Engineer: How does a nanobody grip a largely helical surface that mixes acidic, basic and greasy side chains? The target is a ribbon-helix-helix domain-containing protein from Rhodospirillales.

Target sequence: MLKIVCGEKPLSHRFQNIQSRLQSRNVTICGHRTSLRLEGDVWSALEEICIRENKSVHAVCELIEERRVGSSRTAAVRAYILTYFRAAASESGHVQAGHGSMKQVKNQAPASDQTCVNTEIRVNL

Starting nanobody: EVQLVESGGGVVQPGGSLRLSCVASRITIKDLAMAWYRQTPGNQRDWLATILSNGAIRYADSVKGRFTVSRDNAKNTVYLQMNSLRPEDTALYYCRDMLYDYWGQGTLVTVSS

In silico complex, binder last:
């Protein structure tokens, strides 16, 4: 349980609600319309940054593009988003989110999560 | 041309409720992040609430628990349900598309006794 290998009720909202299907959307960067293909929860994380920074998606993507070196545009966007939220992480925030509850159960067995069920890992916080 | 048209504003007593609507045309709002803002004269627009593209909802602390955002994809409409209204909620209310940055013209809400 895995993991292969599975999910559990305490984790269901953390794993089962991840929107990982790719979605393409047009953005304008430096006056040029381009298409970005990002997972649904990556789009939502970008939108939260836009709210916090009082900027459009276009403006944030343009700032990321100005600093992009040696990677694809989508990789740069994902890396920026990850870094943005990790910079705000705190020990109390991890506790409030229930982090640390995935430690091995008794021995590492099985199992209980128990292969088989439809499972996931929370990554957008 | 893309248009966002807010409606449902009006005059209400403190403690009352209103439901605002934002109807979109020439843009499909399914899976778009849509937000509500408000503005009082002489001040910047304040963010109130957003329904994110993945369906998650965020609220400003000033309205959390009193306002609820929802979306009806069949009508291409976003709603703001406002309960327990206070005089300080008096403002011009706007909806906004977060991806393409379109705004409506606003609808006026007045809360006075």
């Amino acid at each position: 349980m895995l993991k292969i290998v599975c999910g559990e009720k305490p984790l269901s909202h953390r794993f089962q609600n991840i929107q990982s299907r790719l979605q393409s959307r047009n953005v304008t960067i430096c006056g040029h319309r381009t298409s970005l293909r990002l997972e649904g929860d990556v789009w939502s994380a970008l939108e939260e940054i836009c709210i916090r920074e009082n900027k459009s998606v276009h403006a944030v993507c343009e700032l990321i593009e100005e600093r992009r070196v040696g990677s694809s545009r989508t990789a740069a966007v994902r890396a920026y988003i990850l870094t943005y939220f990790r910079a705000a992480a705190s020990e109390s925030g991890h506790v409030q989110a229930g982090h640390g509850s995935m430690k091995q159960v008794k021995n590492q067995a099985p199992a209980s999560d128990q292969t088989c069920v439809n499972t996931e890992i929370r990554v957008n916080l | 041309e893309v248009q966002l048209v807010e409606s449902g504003g009006g005059v209400v007593q403190p403690g009352g409720s209103l439901r605002l609507s934002c109807v979109a045309s020439r843009i499909t709002i399914k899976d778009l992040a849509m937000a509500w803002y408000r503005q009082t004269p002489g001040n910047q627009r304040d963010w109130l609430a957003t329904i994110l593209s993945n369906g998650a909802i965020r609220y400003a602390d000033s309205v959390k628990g009193r306002f609820t955002v929802s979306r009806d994809n069949a009508k291409n409409t976003v709603y703001l349900q406002m309960n327990s209204l206070r005089p300080e909620d008096t403002a011009l209310y706007y909806c906004r598309d977060m991806l393409y940055d379109y705004w409506g013209q606003g609808t006026l809400v007045t809360v006075s006794s």

Analyst: It has to suit each patch without crowding the next. All structures and binding outcomes here are computed, not measured. Numbering runs sequentially along each chain, not by an antibody scheme, and every swap is in the binder.

Engineer: The first trial makes S53H, N54R and L99V. In CDR2, S53 hydrogen-bonds to target S44 and E47, and N54 to target D41 and S44. In CDR3, L99 rests against target R25 and V57. Is predicted binding diminished?

Analyst: Yes, greatly, and no reliable pose emerges. Larger side chains may not fit where the small polar pair sits.

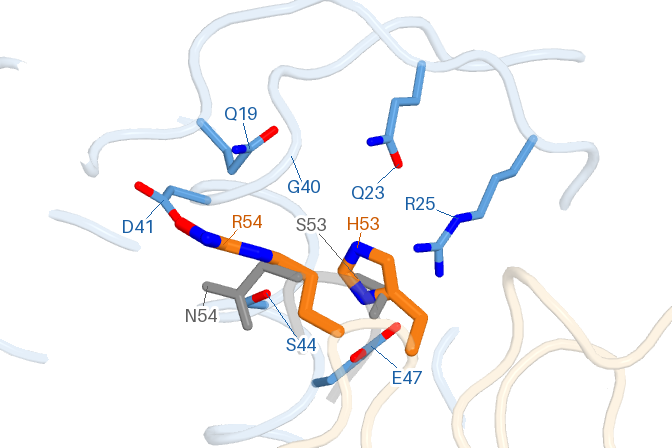
S53H and N54R near target D41, S44 and E47, with old side chains gray, new ones orange and target residues blue. In every panel, a dashed line is a polar contact in that particular model; only those that persist from model to model count as bonds in the text.

Engineer: Back on the starting design, take M98D with L99V. Binder M98 lies against target C50 and I51. Do these render it less effective in the model?

Analyst: Yes, far less, with no dependable pose. Burying a carboxylate on that nonpolar patch is probably costly, though valine may contribute.

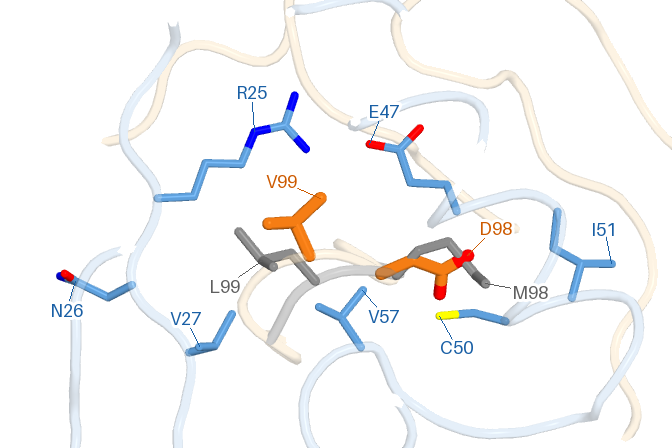
M98D and L99V near target R25, C50, I51 and V57.

Engineer: Next come A33P, T50L and R58S. A33 in CDR1 touches target E47. In CDR2, T50 touches target I51 and R58 forms a salt bridge with target E48. Is predicted binding worse or better?

Analyst: Much worse, and the placement is uncertain. Serine cannot keep the salt bridge, and proline or leucine could disturb the fit.

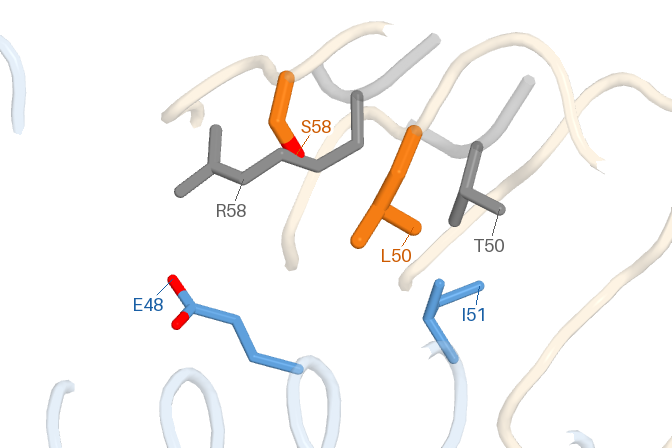
T50L and R58S near target E48 and I51.

Engineer: What about D31Y with R58I? D31, in CDR1, bonds through its backbone to target R25. Is modelled binding diminished?

Analyst: Yes, diminished, without a trustworthy pose. The charge facing target E48 is gone again, a plausible cause, though tyrosine could share the blame.

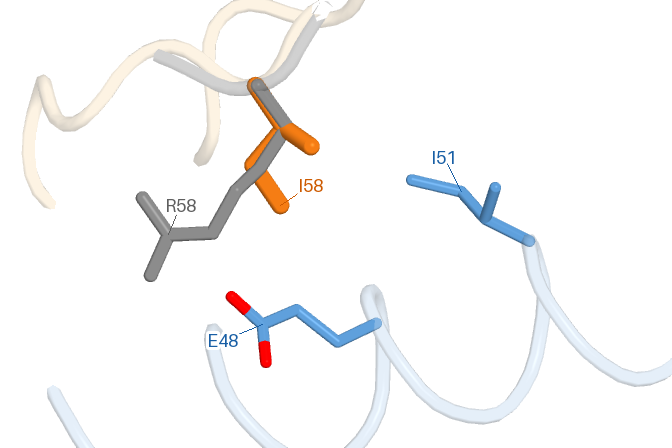
R58I near target E48 and I51, overlaid on the earlier design's pose.

Engineer: Now S53H and N54R return with L32K. Binder L32 only grazes target R25. Is the binder predicted to be less effective?

Analyst: Yes, far less, with no settled pose. The CDR2 pair has now fared badly with different companions, which casts suspicion on it.

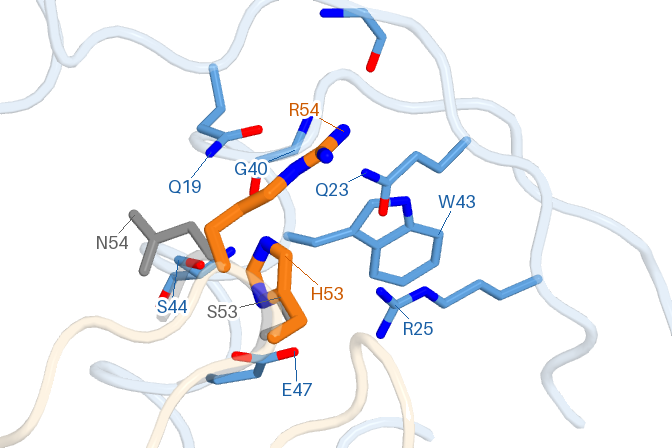
S53H and N54R near target R25, S44 and E47, overlaid on the earlier design's pose.

Engineer: Take A33M and L99E, replacing the alanine on target E47 and the leucine on target R25 and V57. Is computed binding worse or better?

Analyst: Better, so this becomes the best design so far. M33 reaches target C50 and I51 as well as E47, and E99 forms a salt bridge with target R25. Binder Y37 and R96 gain hydrogen bonds to target N54, while binder D31, S53 and N54 give up some of theirs. Either the added packing or the charge pairing could explain the gain.

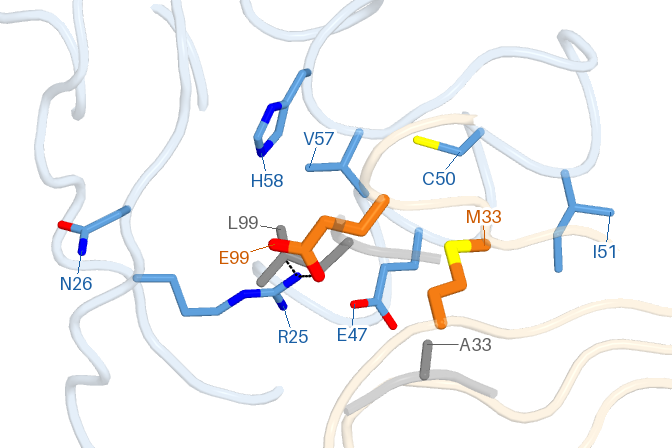
A33M and L99E near target R25, E47, C50 and I51.

Engineer: From there, try E99L and Y100G. E99 holds that salt bridge, and Y100 leans on target H58. Is predicted binding diminished?

Analyst: Yes, sharply, and no convincing pose remains. The salt bridge is gone, and glycine offers target H58 no side chain while perhaps loosening CDR3.

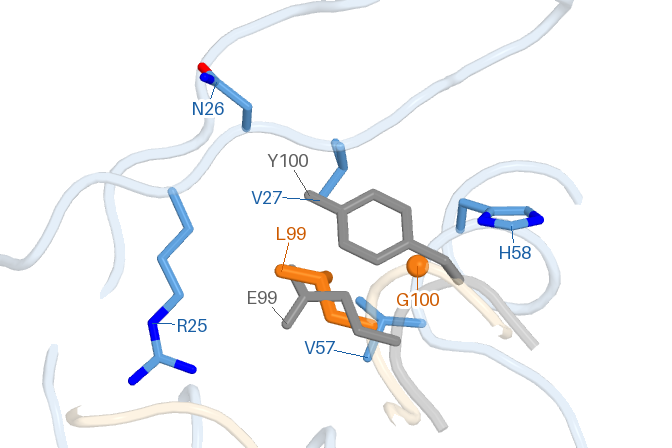
E99L and Y100G near target R25, V57 and H58.

Engineer: Next are L52N and S53R. Here L52 just brushes target S44, E47 and I51, while S53 hydrogen-bonds to target R25 and E47. Do they make the modelled binder less effective?

Analyst: Yes, far less, leaving the pose unresolved. Arginine might seem to suit target E47, but it is bulky and could repel target R25.

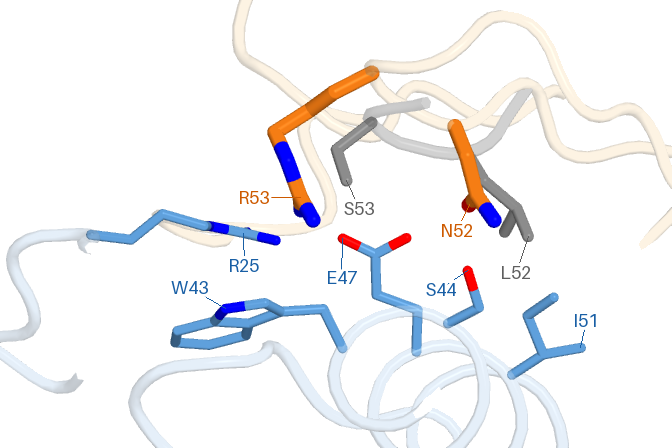
L52N and S53R near target R25, S44 and E47, overlaid on the earlier design's pose.

Engineer: Consider I57L and E99Y. I57, in CDR2, has no lasting target contact, and E99 pairs with target R25. Is predicted binding worse or better?

Analyst: Better, and both swaps carry forward. Y99 hydrogen-bonds to target R25 and E47, packs against them and V57, and bonds through its backbone to target H58. A neutral ring with a hydroxyl can serve both charges. Binder L57 still makes no steady contact, so tyrosine is the likelier cause, though it is not isolated.

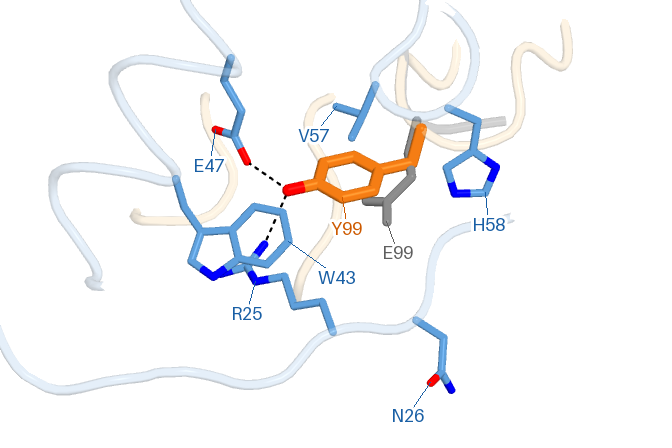
E99Y near target R25, E47, V57 and H58.

Engineer: On that design, M33A shortens the side chain touching target E47, and Y99E replaces the ring between target R25 and E47. Is computed binding diminished?

Analyst: Yes, diminished. A33 still touches target E47. E99 regains the salt bridge to target R25, but loses the ring's packing and sits near the like charge of target E47, probably a poor exchange.

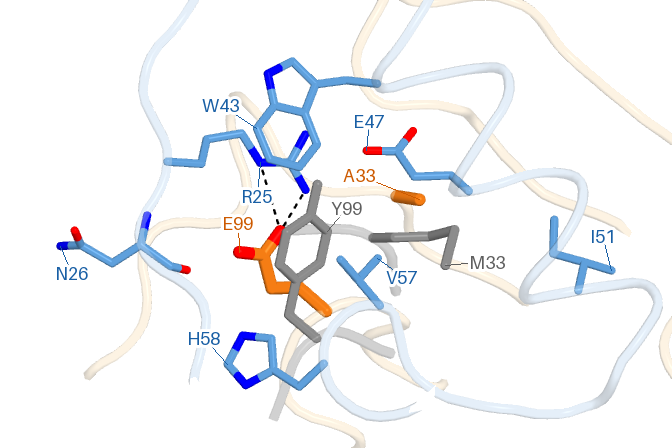
M33A and Y99E near target R25, E47 and V57.

Engineer: Now M33D, M98T and D101Q. M33 touches target E47. M98 touches target C50 and shares a backbone hydrogen bond with target V57, and D101 rests on target S56. Is the binder expected to be less effective?

Analyst: Yes, far less, with no reliable pose. Aspartate may repel target E47, and threonine lacks methionine's reach.

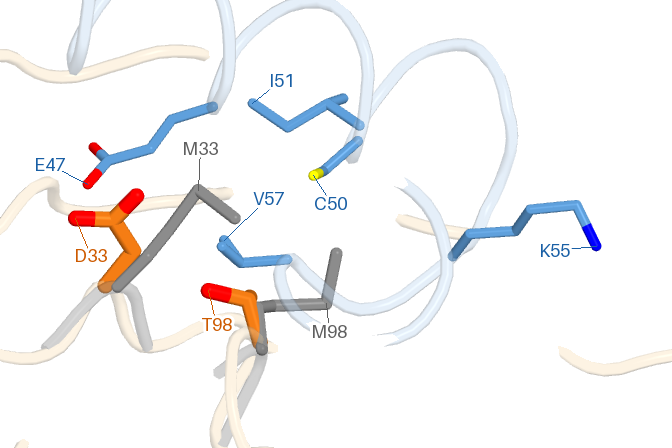
M33D and M98T near target E47, C50 and V57, overlaid on the earlier design's pose.

Engineer: And S53N with D101L, replacing the serine bonded to target R25 and E47 and the aspartate on target S56? Is modelled binding worse or better?

Analyst: Much worse, with no clear placement. Even asparagine may be too large at binder position 53, or leucine may suit the polar target loop poorly.

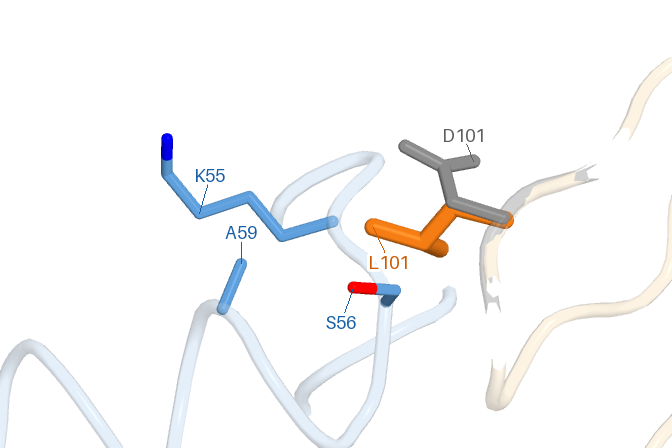
D101L near target K55 and S56, overlaid on the earlier design's pose.

Engineer: Next, R96Y and Y99E. R96, in CDR3, hydrogen-bonds to target N54, and Y99 spans target R25 and E47. Is predicted binding diminished?

Analyst: Yes, greatly. Y96 loses that bond and merely skims target S56. E99 pairs with target R25 and touches V57, but again lies near E47. The drop exceeds that of the previous Y99E trial, suggesting the arginine matters too.

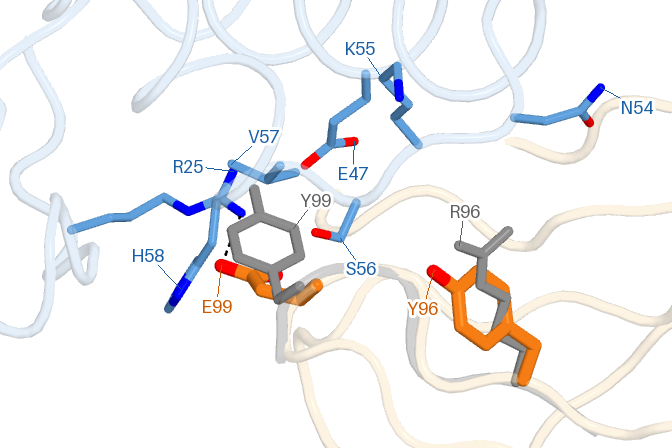
R96Y and Y99E near target R25, E47, N54 and S56.

Engineer: Take T28S and M33E in CDR1. T28 makes no steady contact, and M33 lies against target E47. Do they render the binder less effective in the model?

Analyst: Yes, far less. S28 stays off the interface, while E33 presses its carboxylate close to target E47. Repulsion is the likely reason, consistent with the M33D trial.

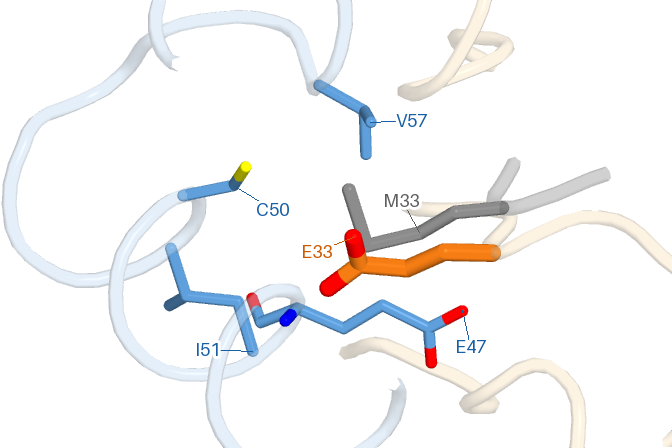
M33E near target E47, C50 and I51.

Engineer: Then D31Y, M33Y and Y99Q. D31's backbone bonds to target R25, M33 touches target E47, and Y99 engages both. Is predicted binding worse or better?

Analyst: Much worse, and no credible pose appears. Glutamine lacks the ring's broad surface, and the new tyrosines may crowd CDR1, but the effects cannot be separated.

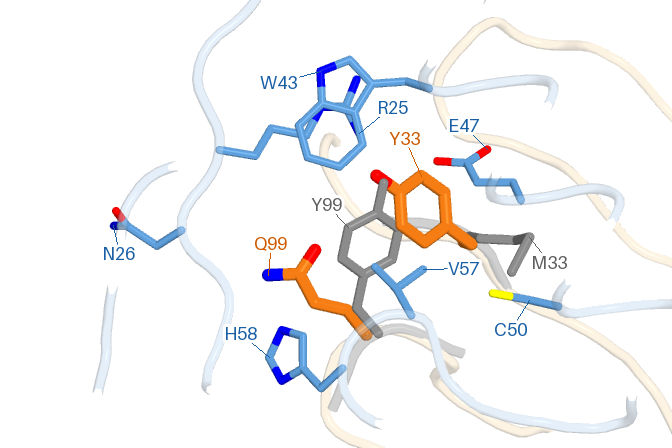
M33Y and Y99Q near target R25, E47 and V57, overlaid on the earlier design's pose.

Engineer: What of R96E and M98N, where R96 bonds to target N54 and M98 lies on target C50? Is computed binding diminished?

Analyst: Yes, severely, with the pose in doubt. Reversing the charge probably forfeits that bond, and asparagine is another polar group facing a greasy patch.

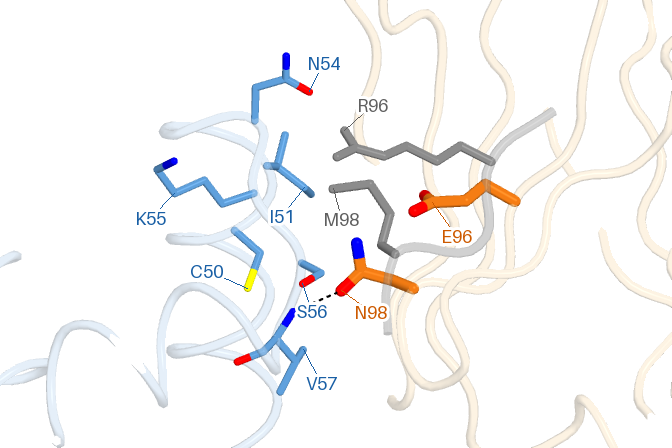
R96E and M98N near target C50, I51 and N54.

Engineer: Now M33A, T50V and Y100D. The old side chains touch target E47, I51 and H58 respectively. Is the binder predicted to be less effective?

Analyst: No, more effective, making this the best design so far. D100 forms a salt bridge with target R33 and a hydrogen bond with target H58. V50 meets target I51 with a wholly nonpolar side chain, and A33 keeps its contact with target E47. Binder L52 and S53 gain contacts with target S44, though Y37 loses its bond to target N54. The new charge pair plausibly helps, but no swap is isolated.

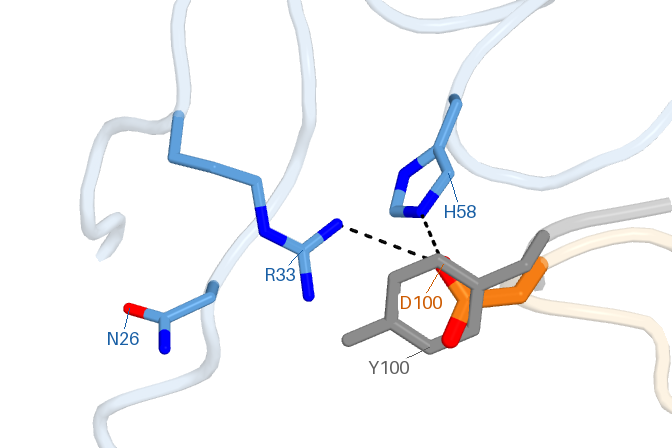
Y100D near target N26, R33 and H58.

Engineer: From that design, try D31E and L52I. D31's backbone bonds to target R25, and L52 sits against target S44 and E48. Is predicted binding worse or better?

Analyst: Worse. E31 keeps the backbone bond, but I52 touches target S44 and E47 instead. Binder S53 loses its hydrogen bond to target S44, and binder N54 loses its bond to D41 and its backbone bond to S44. Isoleucine's branching may nudge CDR2 out of position.

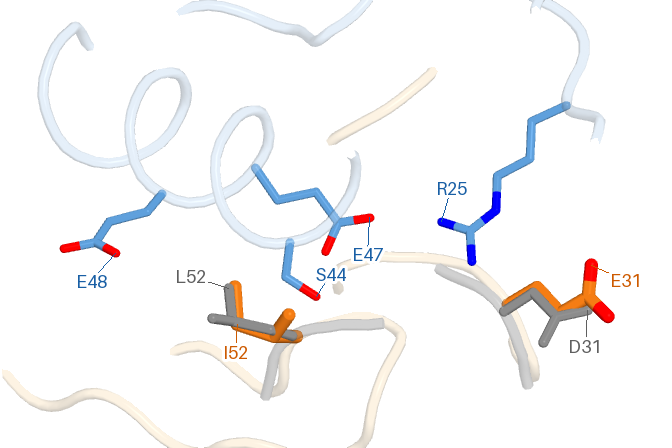
D31E and L52I near target R25, S44, E47 and E48.

Engineer: Which design comes out best overall?

Analyst: The one from the M33A, T50V and Y100D trial. It differs from the start by T50V, I57L, L99Y and Y100D, and is predicted to bind far better, with a confidently modelled interface.

Final sequence: EVQLVESGGGVVQPGGSLRLSCVASRITIKDLAMAWYRQTPGNQRDWLAVILSNGALRYADSVKGRFTVSRDNAKNTVYLQMNSLRPEDTALYYCRDMYDDYWGQGTLVTVSS

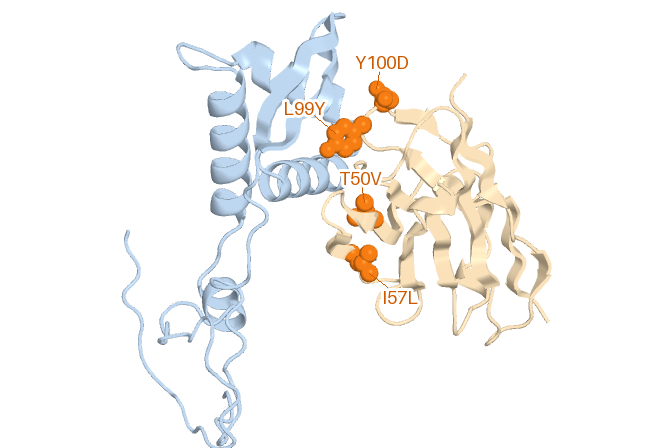
The final complex, with the target pale blue, the binder pale orange and side chains that differ from the start as orange spheres.

Engineer: So what does this target want from a binder?

Analyst: In CDR3, the predictions favor tyrosine at 99 between target R25 and E47, aspartate at 100 toward target R33 and H58, and arginine at 96 for target N54. They favor nonpolar cover for target C50 and I51, supplied by binder M98, V50 and framework W47. In CDR2, they favor keeping L52, the compact S53 and N54 against the target helix bearing D41, S44 and E47, and R58 opposite target E48. Binder position 33 accommodates alanine or methionine.

They disfavor acids crowding target E47, larger side chains at binder 53 and 54, and polar replacements for binder M98. Every trial combines swaps, so each preference remains an inference.